Scientist: The target is a bacterial RNA-binding protein: MRVDLLLKRLCILKSRTLAREACDRGKVFLNDKPARGSATVRSGDTIRLELGPRTLEIKTLMIPQGAVAKKNAPDYYDVIRDEREELD

The starting design is a 94-residue minibinder: MPSRRERRARRELRRDLRRLLRRINRGDEDALALIFRIEDKAERSLSRPMLEAIKADWYRIMRILLWDDDPDSPESKAALARAVDAIRRRLRRQ

Predicted starting complex, target first:
Amino acid sequence: MRVDLLLKRLCILKSRTLAREACDRGKVFLNDKPARGSATVRSGDTIRLELGPRTLEIKTLMIPQGAVAKKNAPDYYDVIRDEREELD
Amino acid sequence: MPSRRERRARRELRRDLRRLLRRINRGDEDALALIFRIEDKAERSLSRPMLEAIKADWYRIMRILLWDDDPDSPESKAALARAVDAIRRRLRRQ
Repeated sequence: MRVDLLLKRLCILKSRTLAREACDRGKVFLNDKPARGSATVRSGDTIRLELGPRTLEIKTLMIPQGAVAKKNAPDYYDVIRDEREELD
Repeated sequence: MPSRRERRARRELRRDLRRLLRRINRGDEDALALIFRIEDKAERSLSRPMLEAIKADWYRIMRILLWDDDPDSPESKAALARAVDAIRRRLRRQ
């Protein structure tokens, strides 16, 4: 599944367009390499997002086959780290 | 002392930030993509001291628009407007 669609389906980013722009701007990493929005994600892959004050890194467990309710999205991945820069 | 090129970029960024805020307030979800275009232009065009001066407010904008659960709350809307205005004010100086 394309990484930009996966990020949208798992409710990590609010839209596929935003996810694609994040990829195009070098903010999304697939297995520690910058990913284009079209990059294919498989179960067990690591995705890191570096967006503003937040670094979110997840490991995929399952690839969604359709729309996913927000409350169910955490079942599809493990959070490896979720770091937020403190704003003073 | 900002160059002529930097002064032009500041005016453009002030305009882009106002446009971002207006479109977000209208519920235009496609406006969120402007976040990365604005960030990229700022990083390419602004001095390091200016980038450091606006960093906290820029991060507040990103947190609200990308990560907050309730970005439409009165508190989030007010915080967004304050952060946008703070950056626009700094870009006008000097």

How does it sit?

Colleague: Its second and third helices face the target. On helix 2, Leu32 and Phe36 touch the target's Leu18, while Glu39 and Asp40 form salt bridges with its Lys27 and Arg25. On helix 3, Tyr59 rests on the target's Gly52–Pro53 loop, Leu66 meets Leu18, and Trp67 lies against Leu13, Leu51 and Arg54. All structures here are modelled, so every binding effect is a prediction, not a measurement.

Scientist: Is p.Glu39Lys with p.Tyr59Met likely to make the binder stickier?

Colleague: No, likely unchanged. Position 39 loses its salt bridge to the target's Lys27, while methionine keeps tyrosine's contacts with Gly52, Pro53 and Leu87, dropping Glu85. Both the bridge and the ring seem dispensable. We keep the starting design.

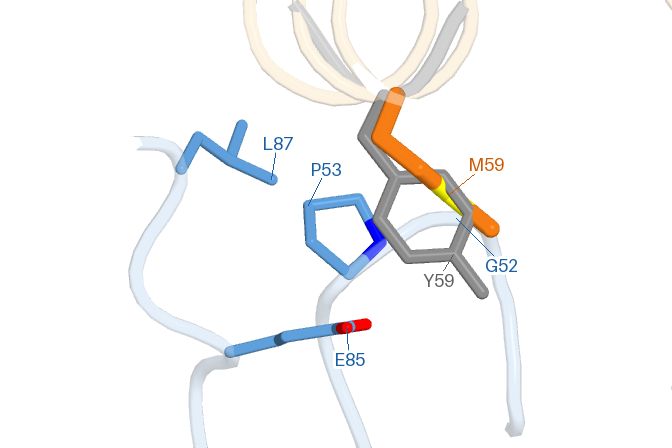
p.Tyr59Met, old side chain gray and new orange, with the target's Gly52, Pro53, Glu85 and Leu87 in blue. The close-ups each come from a single predicted structure, whose polar contacts are dashed; the description keeps to bonds found in a majority of the models.

Scientist: What do p.Lys55Trp and p.Met62Glu do to the strength of the complex?

Colleague: They are predicted to weaken it greatly. On helix 3, position 55 trades a salt bridge with the target's Glu85 for contact with Leu87. Methionine rested on the target's Gly52, which glutamate only grazes, perhaps because that spot offers a charge no partner. Either substitution could be responsible.

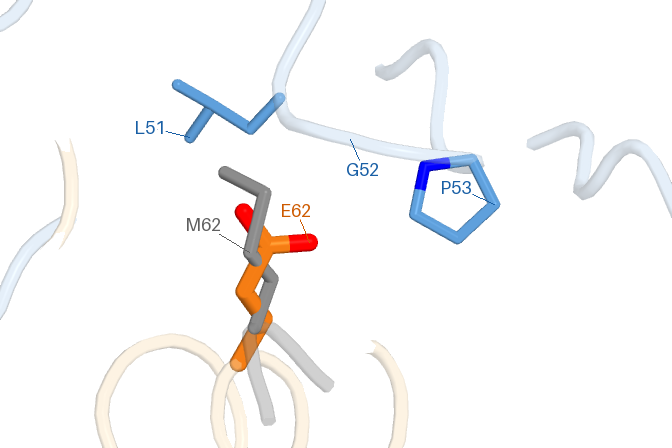
p.Met62Glu beside the target's Leu51, Gly52 and Pro53.

Scientist: Is the candidate with p.Asp40Ser and p.Arg60Tyr a stronger binder?

Colleague: No, it is predicted to be weaker. Serine touches the target's Arg25 but lacks the charge for a salt bridge, and tyrosine gives up arginine's contact with the target's Leu87. Both losses may matter.

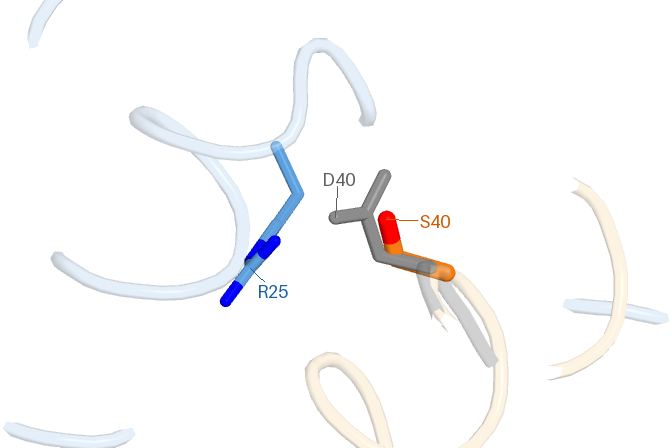
p.Asp40Ser beside the target's Arg25.

Scientist: What is the expected binding consequence of p.Glu39Ala with p.Arg63Pro?

Colleague: Decline. Alanine loses the bridge to the target's Lys27, though that was tolerated earlier. Arg63 only brushed the target, but proline can distort a helix, which might explain why the binder's nearby Met62 and Leu65 lose their hold on Gly52 and Lys14.

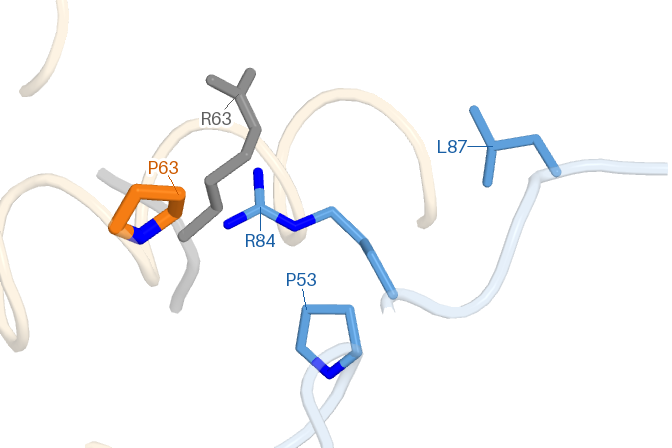
p.Arg63Pro with the target's Pro53, Arg84 and Leu87.

Scientist: Rate p.Leu32Met with p.Leu66Asp: helps, hurts or neutral?

Colleague: Hurts badly, in the prediction. Both leucines lay against the target's Leu18, and now the model cannot place the binder reliably. I suspect the cost of putting aspartate on a hydrophobic surface, but methionine's share is unknown.

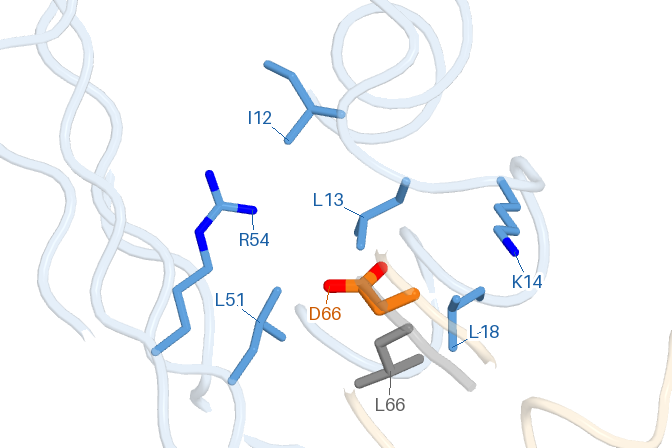
p.Leu66Asp with the target's Leu13, Lys14, Leu18 and Leu51.

Scientist: Claim: p.Tyr59Gln with p.Asp69Gln beats the best design so far. Agree or disagree?

Colleague: Disagree; predicted binding is about equal. Like methionine, Gln59 covers the target's Gly52, Pro53 and Leu87, so a long, uncharged side chain seems sufficient. Position 69, in the loop after helix 3, only skims the target's Lys70 either way. The starting design stays.

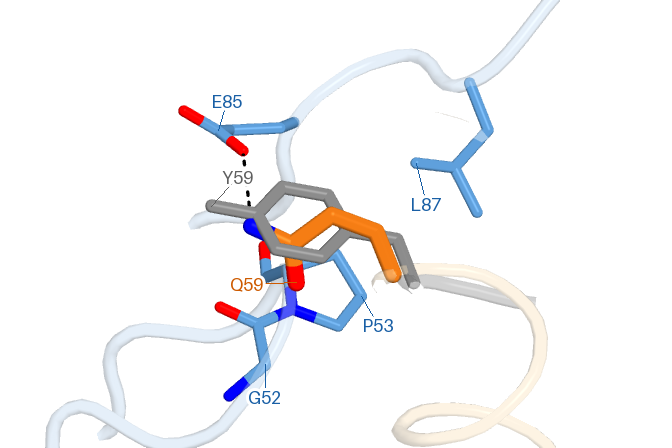
p.Tyr59Gln with the target's Gly52, Pro53, Glu85 and Leu87.

Scientist: Are p.Lys55Arg and p.Tyr59Asp likely to make the binder stickier?

Colleague: No, likely less sticky. Arginine preserves the salt bridge to the target's Glu85. The short aspartate keeps Pro53 but loses Gly52 and Leu87, and sets a negative charge near Glu85. Lost coverage and repulsion make it the likelier cause.

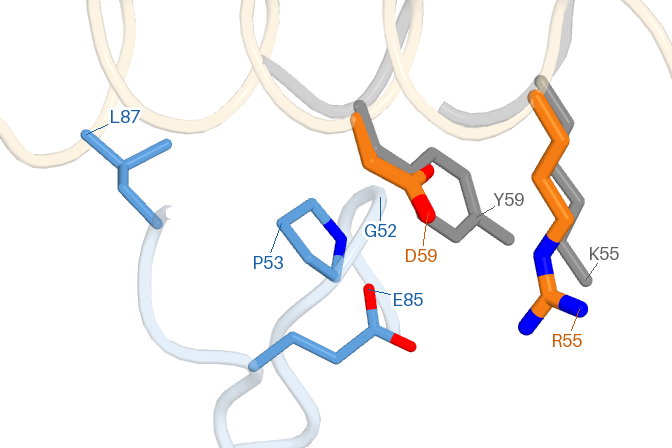
p.Tyr59Asp and p.Lys55Arg with the target's Gly52, Pro53, Glu85 and Leu87.

Scientist: What do p.Leu32Ile and p.Leu66Val do to the strength of the complex?

Colleague: They are predicted to strengthen it. Position 32 shifts from the target's Lys14 and Leu18 to Thr17, Leu18 and Glu21, while Val66 keeps Leu18 and adds Leu51. The binder's Trp67 also reaches Leu49 and Leu56 on the target, and its Ile64 gains a backbone hydrogen bond to Lys14. These branched hydrophobic side chains may seat the helices more snugly, though neither can take sole credit. This becomes the best design so far.

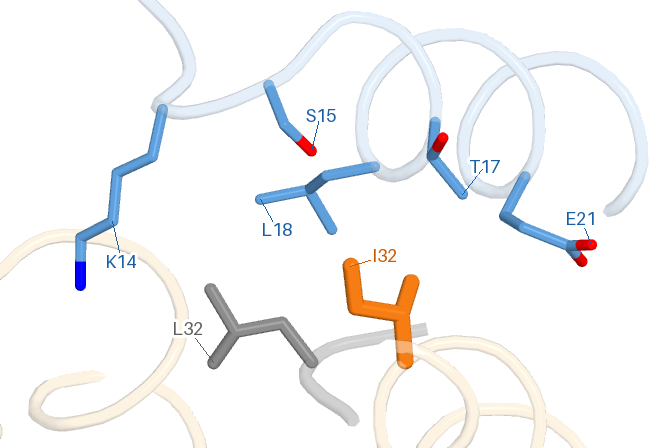
p.Leu32Ile with the target's Lys14, Thr17, Leu18 and Glu21.

Scientist: Is the candidate with p.Phe36Met and p.Arg63Phe a stronger binder?

Colleague: No, the prediction is weaker. Phe36 spanned the target's Leu18, Glu21, Ala22, Arg25 and Leu51; methionine misses both leucines, suggesting that the broad ring matters. Position 63 also moves from the target's Leu87 to Pro53, which may contribute.

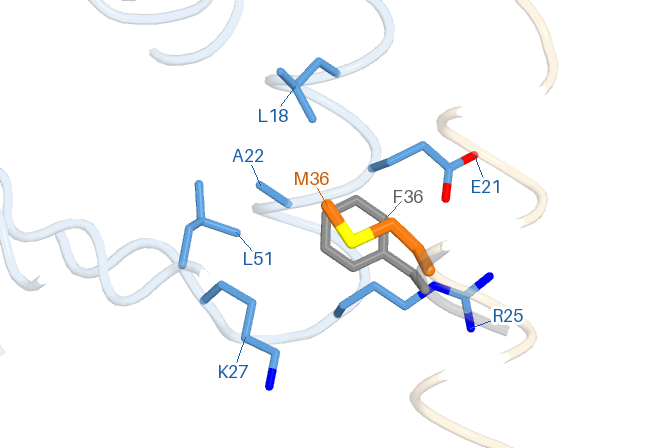
p.Phe36Met with the target's Leu18, Glu21, Ala22, Arg25 and Leu51.

Scientist: A verdict on the predicted effect of p.Glu29Asp with p.Phe36Tyr on binding?

Colleague: Decline, and a steep one. Position 29, on helix 2, loses only a faint contact with the target's Thr17. Tyrosine keeps most of phenylalanine's partners but loses Leu18, and the binder's Ile32 leaves Thr17. The added hydroxyl may fit poorly, though the contacts hardly explain so large a drop.

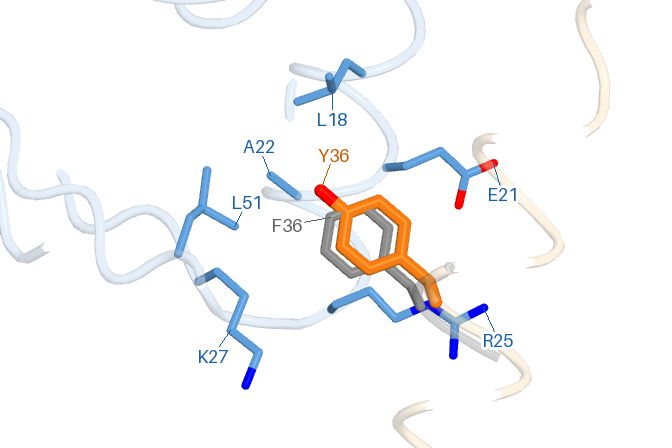
p.Phe36Tyr with the target's Leu18, Glu21, Ala22, Arg25 and Leu51.

Scientist: Does p.Met62Leu with p.Asp68Trp help, hurt or make no difference?

Colleague: It is predicted to hurt greatly. Leucine loses methionine's packing against the target's Leu51 and scarcely meets Gly52. In the binder's loop, tryptophan loses the backbone hydrogen bond to the target's Lys14, as does nearby Leu65. Salt bridges to the target's Glu85 and Lys70 go too. Poor reach at 62 or bulk at 68 could be unseating this region.

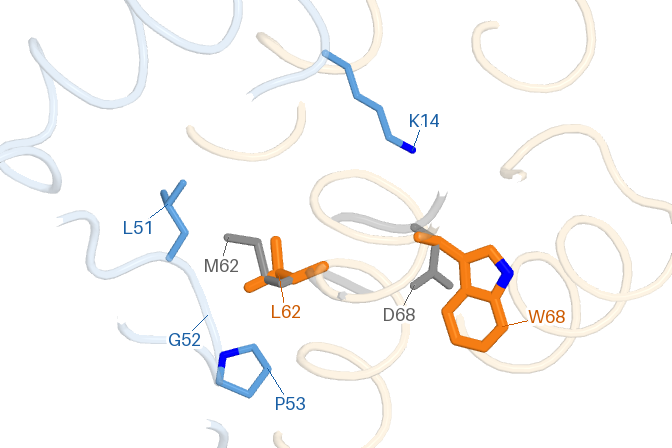
p.Asp68Trp and p.Met62Leu with the target's Lys14, Leu51, Gly52 and Pro53.

Scientist: Claim: p.Ala56Leu with p.Asp68Ser beats the best design so far. Agree or disagree?

Colleague: Agree, it is predicted to bind better. Serine, small and polar like aspartate, retains the backbone hydrogen bond to the target's Lys14. On helix 3, leucine brushes the target's Glu86 and Leu87, where alanine brushed only Leu87. Such small differences don't explain the gain. Both substitutions carry forward, joining Ile32 and Val66.

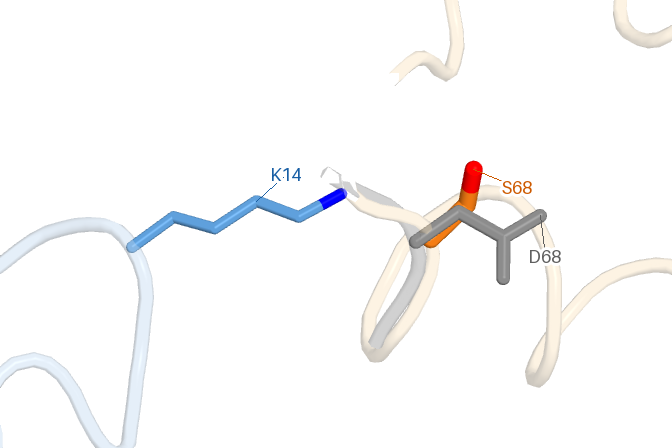
p.Asp68Ser beside the target's Lys14.

Scientist: Are p.Leu56Asn and p.Val66Glu likely to make it stickier?

Colleague: No, likely far less sticky, and no dependable binding arrangement emerges. Leu56 had little contact, whereas Val66 sat against the target's Leu18 and Leu51. Together with the aspartate candidate, this suggests that position 66 tolerates negative charge poorly, although neither acid appears alone.

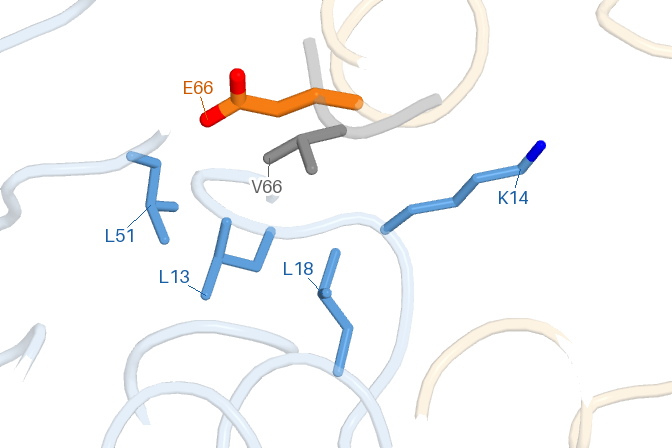
p.Val66Glu with the target's Leu13, Lys14, Leu18 and Leu51.

Scientist: What do p.Phe36Leu and p.Arg60Phe do to the strength of the complex?

Colleague: They weaken it sharply in the model. Leucine loses the target's Leu18 and Arg25, and the binder's Ile32 slips off Thr17 and Glu21. Phenylalanine at 60 cannot make arginine's hydrogen bond to the backbone of the target's Leu87 and hardly touches that residue. Either could matter, but every replacement for Phe36 so far loses Leu18.

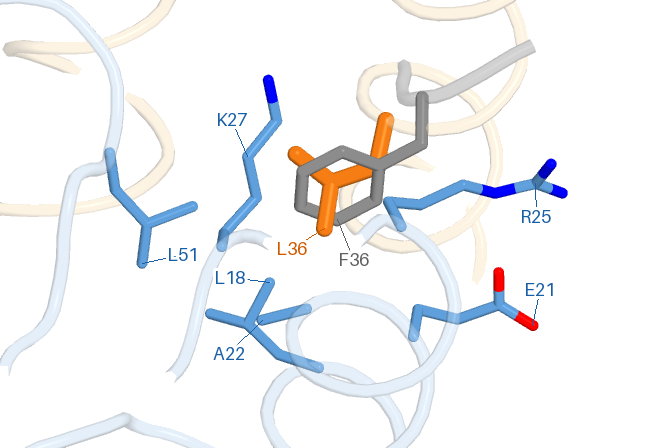
p.Phe36Leu with the target's Leu18, Glu21, Ala22, Arg25 and Leu51.

Scientist: Is the candidate with p.Arg37Tyr and p.Asp40Glu a stronger binder?

Colleague: No, it is expected to bind about as well. Position 37 only grazes the target's Arg25 either way, and glutamate preserves the salt bridge to it. Given the serine candidate, charge seems more important than length at 40. Neither substitution is kept.

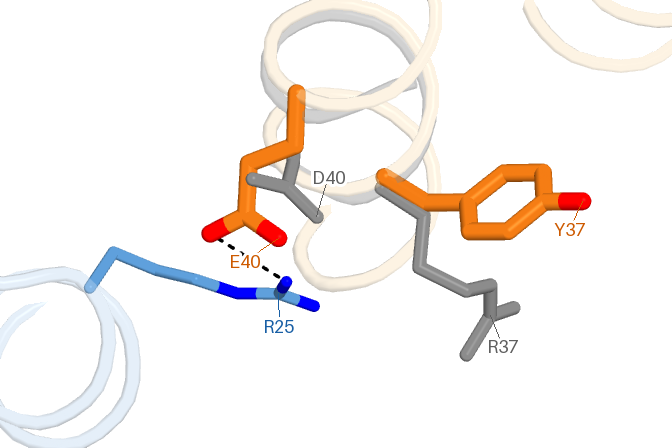
p.Asp40Glu and p.Arg37Tyr beside the target's Arg25.

Scientist: What is the predicted binding consequence of p.Glu29Arg with p.Leu65Gly?

Colleague: Decline. Position 29 has no lasting contact before or after, and glycine keeps the backbone hydrogen bond to the target's Lys14. However, the binder's Ile32 loses the target's Thr17 and Glu21. Glycine may loosen helix 3, but the contacts leave the cause open.

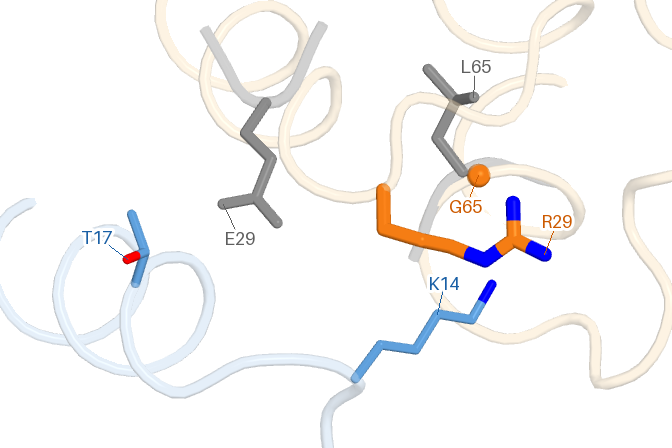
p.Leu65Gly and p.Glu29Arg with the target's Lys14 and Thr17.

Scientist: Which design is best overall?

Colleague: The one carrying p.Leu32Ile, p.Ala56Leu, p.Leu66Val and p.Asp68Ser. It is predicted to bind far better than the start, with a confidently modelled interface.

Its sequence is: MPSRRERRARRELRRDLRRLLRRINRGDEDAIALIFRIEDKAERSLSRPMLEAIKLDWYRIMRILVWSDDPDSPESKAALARAVDAIRRRLRRQ

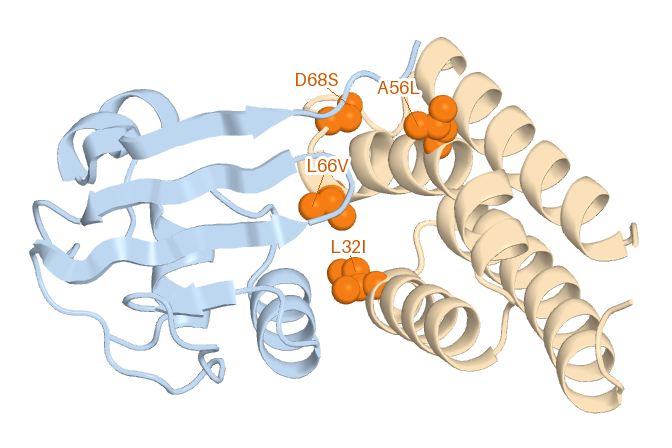
The final complex, target pale blue and binder pale orange, with side chains that differ from the start as orange spheres.

Scientist: What does this target want from a binder?

Colleague: The predictions favor hydrophobic cover around the target's Leu18 and Leu51, from the binder's Ile32, Phe36, Val66 and Trp67, though Trp67 is never varied. Beside that, they favor backbone hydrogen bonds from binder positions 64, 65 and 68 to the target's Lys14, with a small polar residue at 68.

Around the edge, they favor an acid at 40 for the target's Arg25, Met62 against Gly52, Arg60 against Leu87, and a long, uncharged side chain at 59. Leu56 accompanies a gain for unclear reasons, while positions 37 and 39 appear more forgiving.

They disfavor replacing Phe36, acids at 59, 62 or 66, aromatic rings at 60, bulk at 68, and proline or glycine in helix 3. Because the substitutions come in pairs, each of these preferences remains an inference.